One aspartate stands out on this face of the target, a DUF306 domain-containing protein from Leucobacter. It lies among other acidic residues, and two loops of the starting nanobody reach it at once.

Target sequence: MDAAEDARDDAAETTIASEVVGTWKAEEAGDVAAELTFESGGALSGSDGCNTLTGRWEADETRIEFDDVAITQKECIGIEPWLGRLDEATLSGDTLTIFDEAETQIGTLHRS

Starting nanobody: EVQLVESGGGVVQPGRSLRLSCAASGFTFFLRAMHWVRQAPGKGLEWIGYIRSGGETDYNPSLKSLVTISRDDSTNTLYLQMNSLRAEDTAIYYCAKRSSVQPIGASPFNFAYWGKGTLVTVSS

This is the structural model for those sequences.
Amino acid sequence: MDAAEDARDDAAETTIASEVVGTWKAEEAGDVAAELTFESGGALSGSDGCNTLTGRWEADETRIEFDDVAITQKECIGIEPWLGRLDEATLSGDTLTIFDEAETQIGTLHRS
Amino acid sequence: EVQLVESGGGVVQPGRSLRLSCAASGFTFFLRAMHWVRQAPGKGLEWIGYIRSGGETDYNPSLKSLVTISRDDSTNTLYLQMNSLRAEDTAIYYCAKRSSVQPIGASPFNFAYWGKGTLVTVSS
Repeated sequence: MDAAEDARDDAAETTIASEVVGTWKAEEAGDVAAELTFESGGALSGSDGCNTLTGRWEADETRIEFDDVAITQKECIGIEPWLGRLDEATLSGDTLTIFDEAETQIGTLHRS
Repeated sequence: EVQLVESGGGVVQPGRSLRLSCAASGFTFFLRAMHWVRQAPGKGLEWIGYIRSGGETDYNPSLKSLVTISRDDSTNTLYLQMNSLRAEDTAIYYCAKRSSVQPIGASPFNFAYWGKGTLVTVSS
């Protein structure tokens, strides 16, 4: 029988991790066609509107961490993508806020 | 701004030990894997090892018996302990951090951030 104290942090992480699973897309106005798909097993895929991303994600109580993300290197004529700078994210309702390594917000995605 | 500053280098006799430090700032240190890399004069880069979030380590097999990497998350400090130093361990020692995103095909030494390096000279 599990100790009650040991379950507390696991439950919080599971809730954030379960809520992020799915596909998240940037709004079209003024943005490139950025999107991310989070799989329940920790796999991550997506596109910054030009190049594709594949990698992993993990979540704690407050943040989503991106890890081992590989990005393709197509030339992006006429587009200024931002999703390739991702490092961490926060989740609030249906809004996923993306941050770079300097902890600067670089964009938002919405549940699709 | 990510900053990494190594210290503790100097001239040391063969067979002695030395501990290097890397002071880190500008990112959430305890969440990130940190690496040590060295470059001997006239040679290419040599990866020493890393320490992950939570403290698990892995090392270059050729150096595993000589080095120990540790971290103090309360002071944002990465350490490299080196024992039984040899003349061939003379090098500039760097701490380094990867980006979360890497281009496909990037070099294994594609670190986004490097310290300034600290020189260790092993000389009798």

Every complex here is a computed model, and every outcome is a prediction rather than a measurement. Numbering runs sequentially along each chain, not by an antibody convention.

That aspartate is target D87, met by binder R32 from CDR1 and S100 from CDR3. CDR3 also pairs its backbone with target V69 and I71. Each round makes one edit to the binder, working from the best design so far.

In round 1, L31->F in CDR1 likely makes a tighter binder than the start, as modelled. Leucine rests only against target E65, while phenylalanine also covers E58, A59 and D60, probably because its ring offers a broader surface. Binder T28 gains hydrogen bonds to target R63 and E65, and binder R32 trades a salt bridge with E88 for one with D67. F31 is carried forward.

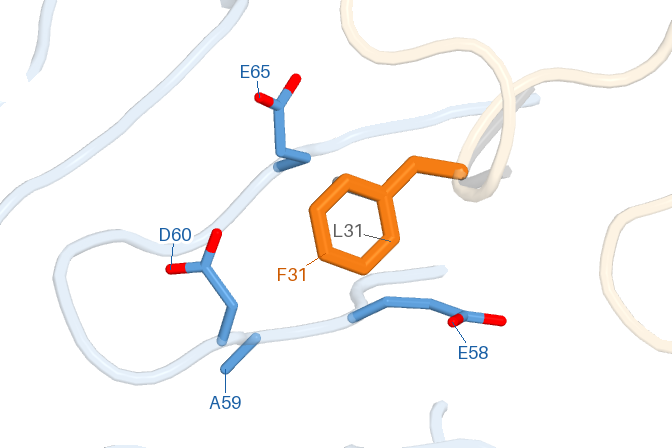
L31->F by target E58, A59, D60 and E65, with the old binder laid onto the new pose, the old side chain gray, the new one orange and target residues blue. Here and below, any dashes link polar atoms that lie close in one sampled model; the text follows the consensus of the predictions, so the two can differ.

In round 2, S100->K in CDR3 seems strongly unfavorable to predicted binding. Serine hydrogen-bonds to target D87 and the F66 backbone, while its own backbone bonds to target V69 and E101. The lysine variant cannot be placed reliably, which suggests too little room despite the acidic surroundings. S100 stays.

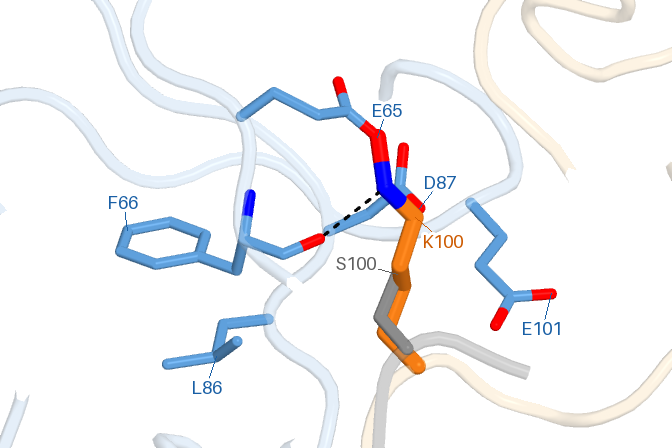
S100->K among target F66, L86, D87 and E101.

Predicted affinity after round 3's V101->F turns out far lower. This CDR3 valine nestles against target V69, I71, G84 and L86, and phenylalanine yields no dependable complex. The ring may be awkwardly large for that hydrophobic patch, and the edit is dropped.

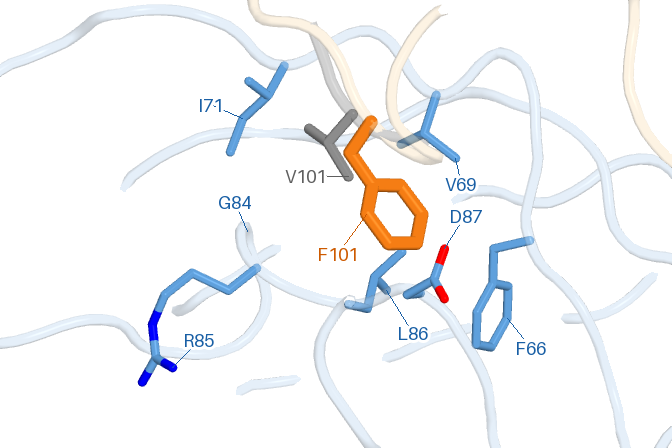
V101->F near target V69, I71, G84 and L86, with the variant laid onto the earlier design's pose.

With F30->R in place in round 4, the binder is expected to bind better. The CDR1 phenylalanine has no lasting contact, and arginine only grazes target D60, while binder T28 loses its bond to target R63. Contacts explain little, though general attraction to an acidic surface is plausible. R30 is kept.

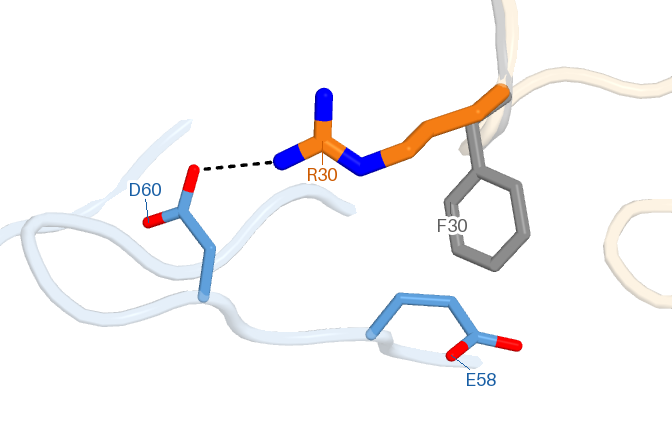
F30->R beside target E58 and D60.

In round 5, R32->K likely loosens modelled binding relative to the best design so far. Both side chains form salt bridges with target E65 and D87 and bond to the F66 backbone, but only arginine also lies against D67. Its flat guanidinium group may supply a fit that charge alone cannot. R32 stays.

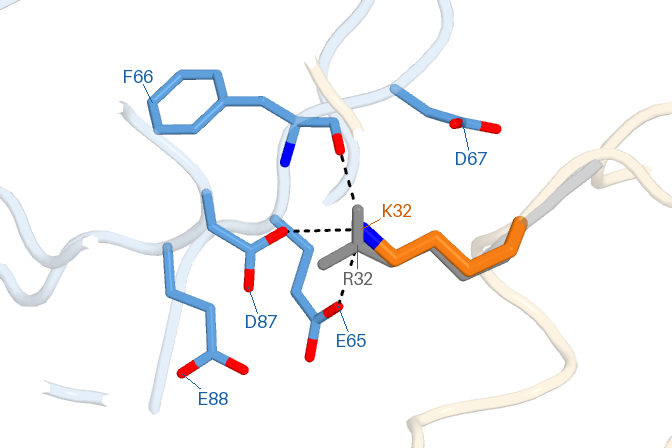
R32->K among target E65, F66, D67 and D87.

Round 6's S100->N appears highly unfavorable to computed binding. Asparagine bonds to the target backbone at F66, D67 and L86, but gives up serine's hydrogen bond to D87, and binder V101 loses touch with target L86. Fitting the larger side chain may disturb its neighbor. Serine is retained.

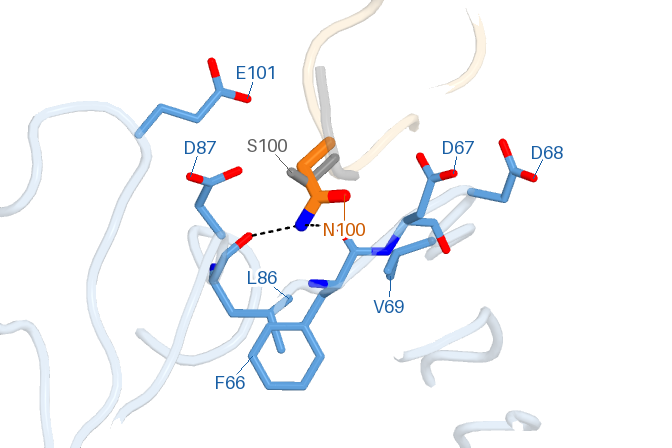
S100->N with target F66, D67, L86 and D87.

Predicted affinity following F31->N in round 7 comes out lower. Asparagine keeps target E65 and hydrogen-bonds to E88, but leaves E58, A59 and D60. Hydrogen bonds from binder T28, A33 and S53 also disappear, suggesting that the ring helps seat the surrounding loops. F31 remains.

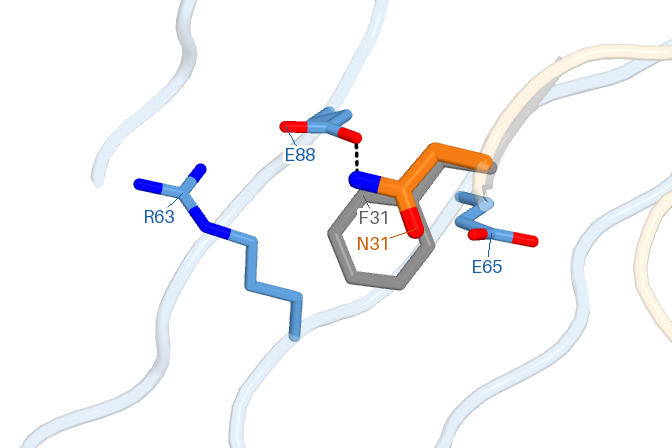
F31->N near target R63, E65 and E88, with the old binder laid onto the new pose.

With S100->G in round 8, the modelled binder plausibly binds about the same. Serine's hydrogen bonds give way to a light touch on target V69, and contact with target A70 passes from binder I104 to V101. Smallness may matter more here than those bonds. With nothing gained, S100 stays.

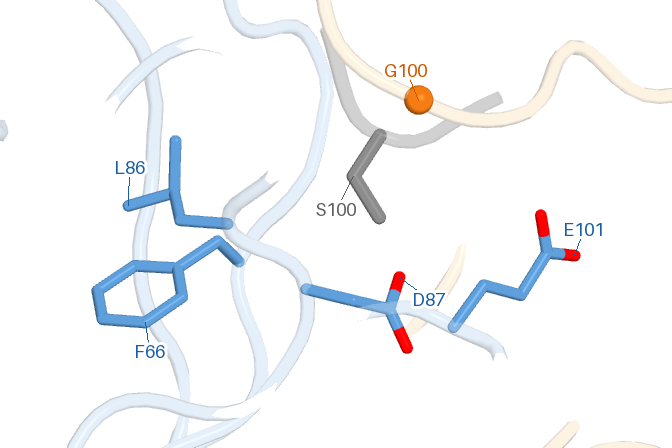
S100->G beside target F66, L86, D87 and E101.

In round 9, I104->W in CDR3 is predicted to make a looser binder. Isoleucine lies along target A70, I71 and T72, with backbone hydrogen bonds to I71 and Q73. Tryptophan keeps only the I71 bond, so its large ring apparently fits this strand poorly. Binder R32 gains packing against target E65, but the edit is set aside.

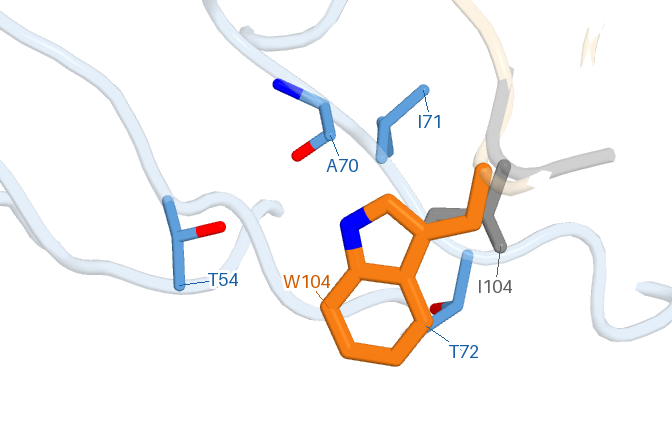
I104->W by target T54, A70, I71 and T72.

It seems from the models that round 10's P103->L favors binding. Both residues lean on target Q73, so the contacts do not explain the gain. One possibility is that removing proline's constraint lets the CDR3 backbone settle more easily. L103 is carried forward.

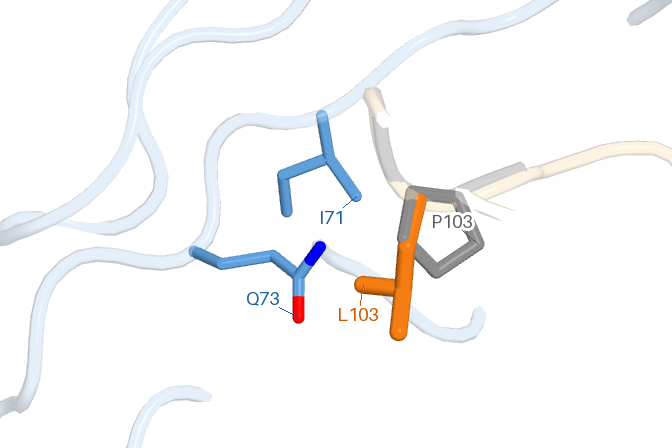
P103->L next to target I71 and Q73.

Computed affinity after R30->N in round 11 turns out far lower. Arginine merely brushes target D60, and asparagine makes no persistent contact. So small a difference cannot account for the drop, which may reflect the loss of positive charge near an acidic surface. R30 stays.

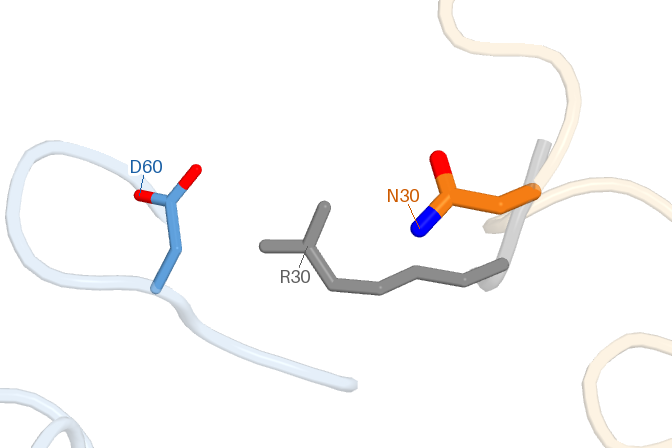
R30->N near target D60.

With F31->M in round 12, the binder is expected to bind much worse. Methionine reaches the same target residues as the ring: E58, A59, D60 and E65. However, binder R32, S53 and V101 lose their packing against target D67, E58 and G84, respectively. A flexible chain may brace the interface less well, and F31 is retained.

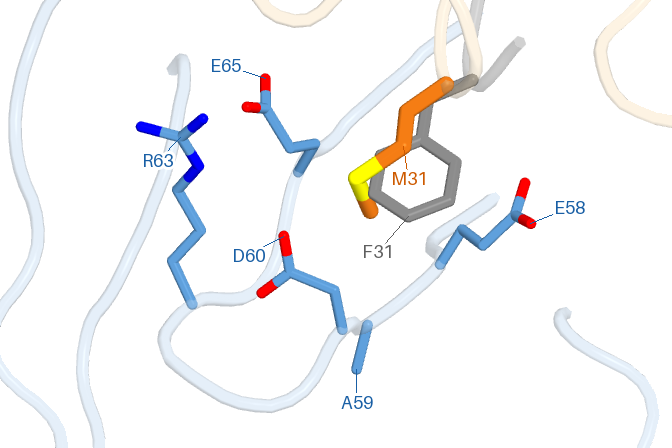
F31->M against target E58, A59, D60 and E65.

In round 13, V101->H likely makes a far looser binder by prediction. Valine's fit against target V69, I71, G84 and L86 is replaced by no trustworthy arrangement. Histidine is both larger and more polar, and either property could trouble this patch. V101 stays.

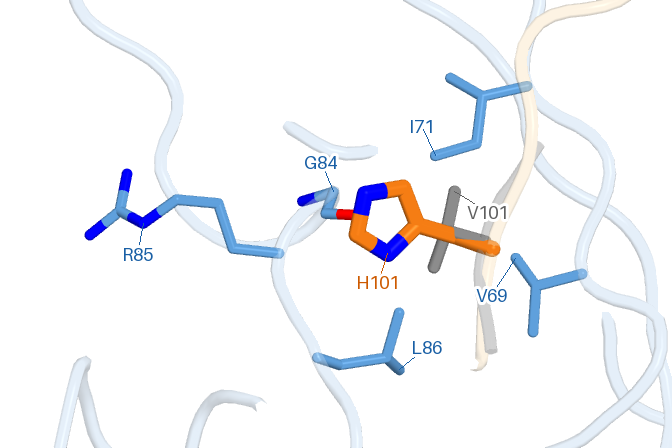
V101->H among target V69, I71, G84 and L86.

Round 14's A33->S in CDR1 appears favorable to predicted binding. Alanine bonds to target D67 through its backbone alone. Serine keeps that link and adds hydrogen bonds to D67 and D68, probably helping because a small hydroxyl can donate to nearby carboxylates with little added bulk. S33 joins the best design so far.

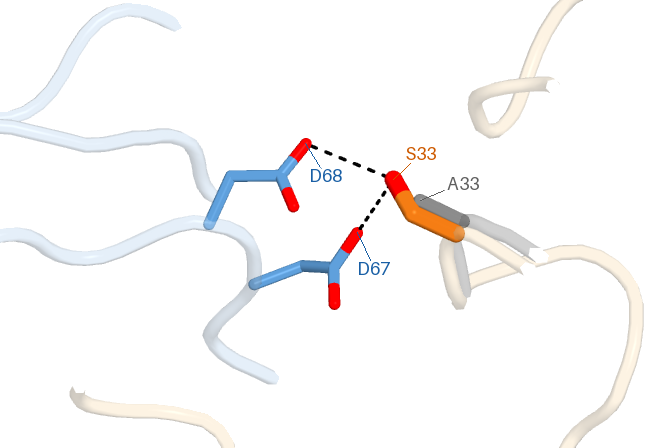
A33->S beside target D67 and D68.

Modelled affinity following S100->W in round 15 comes out far lower. Serine links to target F66, V69, D87 and E101, whereas the tryptophan variant finds no convincing placement. As with lysine and asparagine, crowding is the likely cause. The edit is dropped.

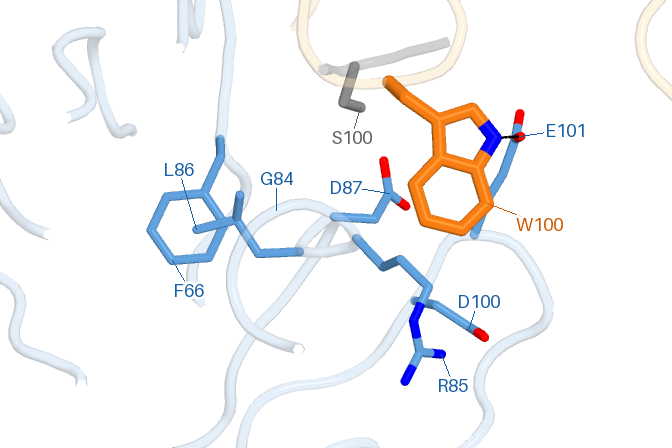
S100->W with target F66, L86, D87 and E101.

With F31->R in round 16, the computed binder plausibly binds much worse. Arginine forms a salt bridge with target E65 and still touches D60, but abandons E58 and A59, and binder R32 no longer rests on target D67. Even among acidic residues, the ring's shape seems worth more than a charge. F31 stays.

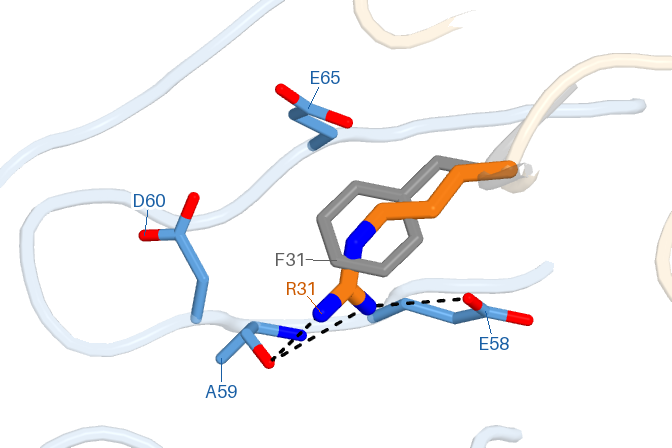
F31->R by target E58, A59, D60 and E65.

Round 17 repeats V101->F, now alongside R30, L103 and S33, and the prediction is a looser binder. This time the ring can be placed: it keeps target V69, I71 and G84 but meets R85 instead of L86. The backbone of binder S100 swaps its bond to target E101 for one to D68, suggesting that the bulk shifts the loop. Valine remains.

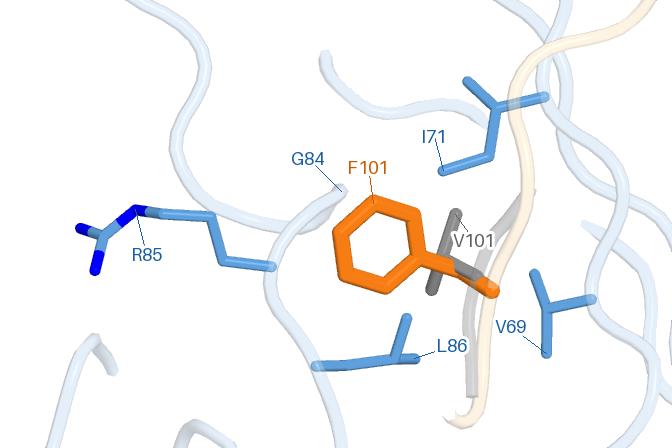
V101->F among target V69, I71, G84, R85 and L86.

In round 18, R32->N seems unfavorable to modelled binding. The short, neutral asparagine only skims target E65 and D67, losing arginine's salt bridges to E65 and D87 and its bond to the F66 backbone. Binder S100 also loses its bond to target E101. Reach and charge probably both count, and R32 is retained.

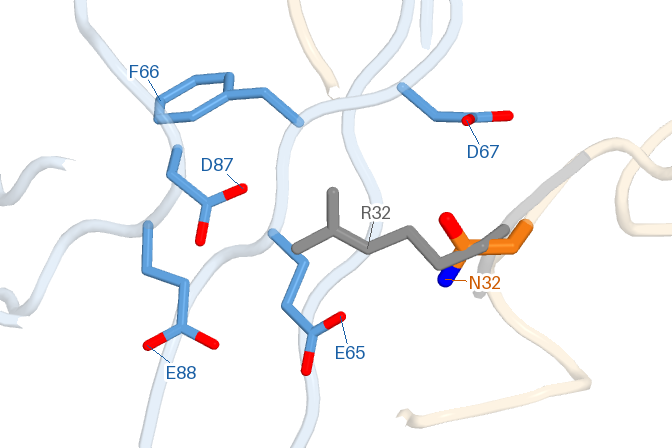
R32->N near target E65, F66, D67 and D87.

Predicted affinity after L103->G in round 19 turns out essentially unchanged. Leucine rests on target Q73, while glycine makes only glancing contact with I71 and Q73. This suggests that the earlier gain owes more to removing proline than to adding leucine. L103 stays.

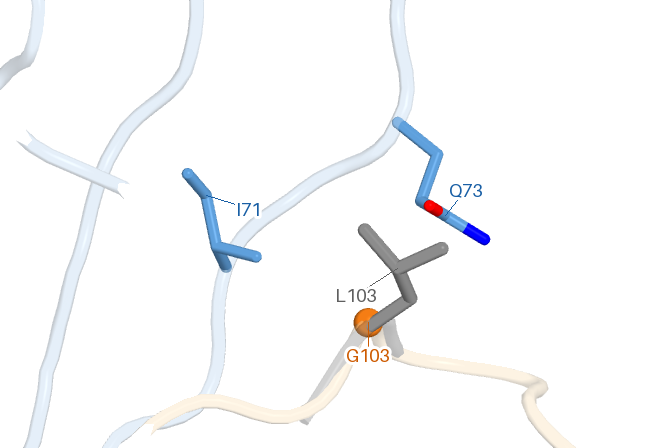
L103->G next to target I71 and Q73.

The best design overall is the one from round 14. It combines F30->R, L31->F, A33->S and P103->L, has a confidently modelled interface, and is predicted to bind far better than the start.

Its sequence: EVQLVESGGGVVQPGRSLRLSCAASGFTFRFRSMHWVRQAPGKGLEWIGYIRSGGETDYNPSLKSLVTISRDDSTNTLYLQMNSLRAEDTAIYYCAKRSSVQLIGASPFNFAYWGKGTLVTVSS

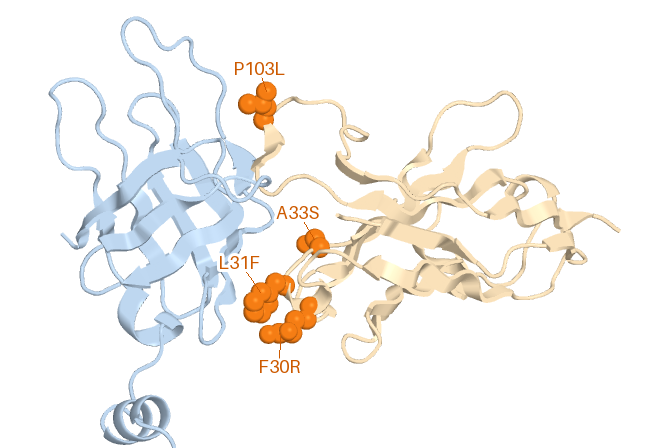
The whole final complex, with the target pale blue, the binder pale orange and side chains that differ from the start as orange spheres.

Against this target, the predictions favor a CDR1 that matches the acidic surface in both charge and shape. Binder position 32 does best with arginine, bridging target E65 and D87, and position 33 with a small hydroxyl for target D67 and D68. Position 30 favors arginine despite little direct contact. Position 31 prefers phenylalanine, spread over target E58, A59, D60 and E65, to leucine, methionine, asparagine or arginine. In CDR2, binder R52 pairs with target D68, though close to the like charge of target R56, and binder S53 bonds to target E58; neither position is tested by an edit.

In CDR3, the predictions favor compact side chains around the backbone pairing of binder S100, Q102 and I104 with target V69 and I71. That means serine or glycine at binder position 100, valine at 101 for the hydrophobic patch, and isoleucine at 104, while leucine and glycine serve about equally at 103. They disfavor proline at 103, anything tried that is larger than serine at 100, and aromatic rings at 101 or 104. Acidic as the target is, they also disfavor the positively charged replacements at 31 and 100, where fit appears to come first.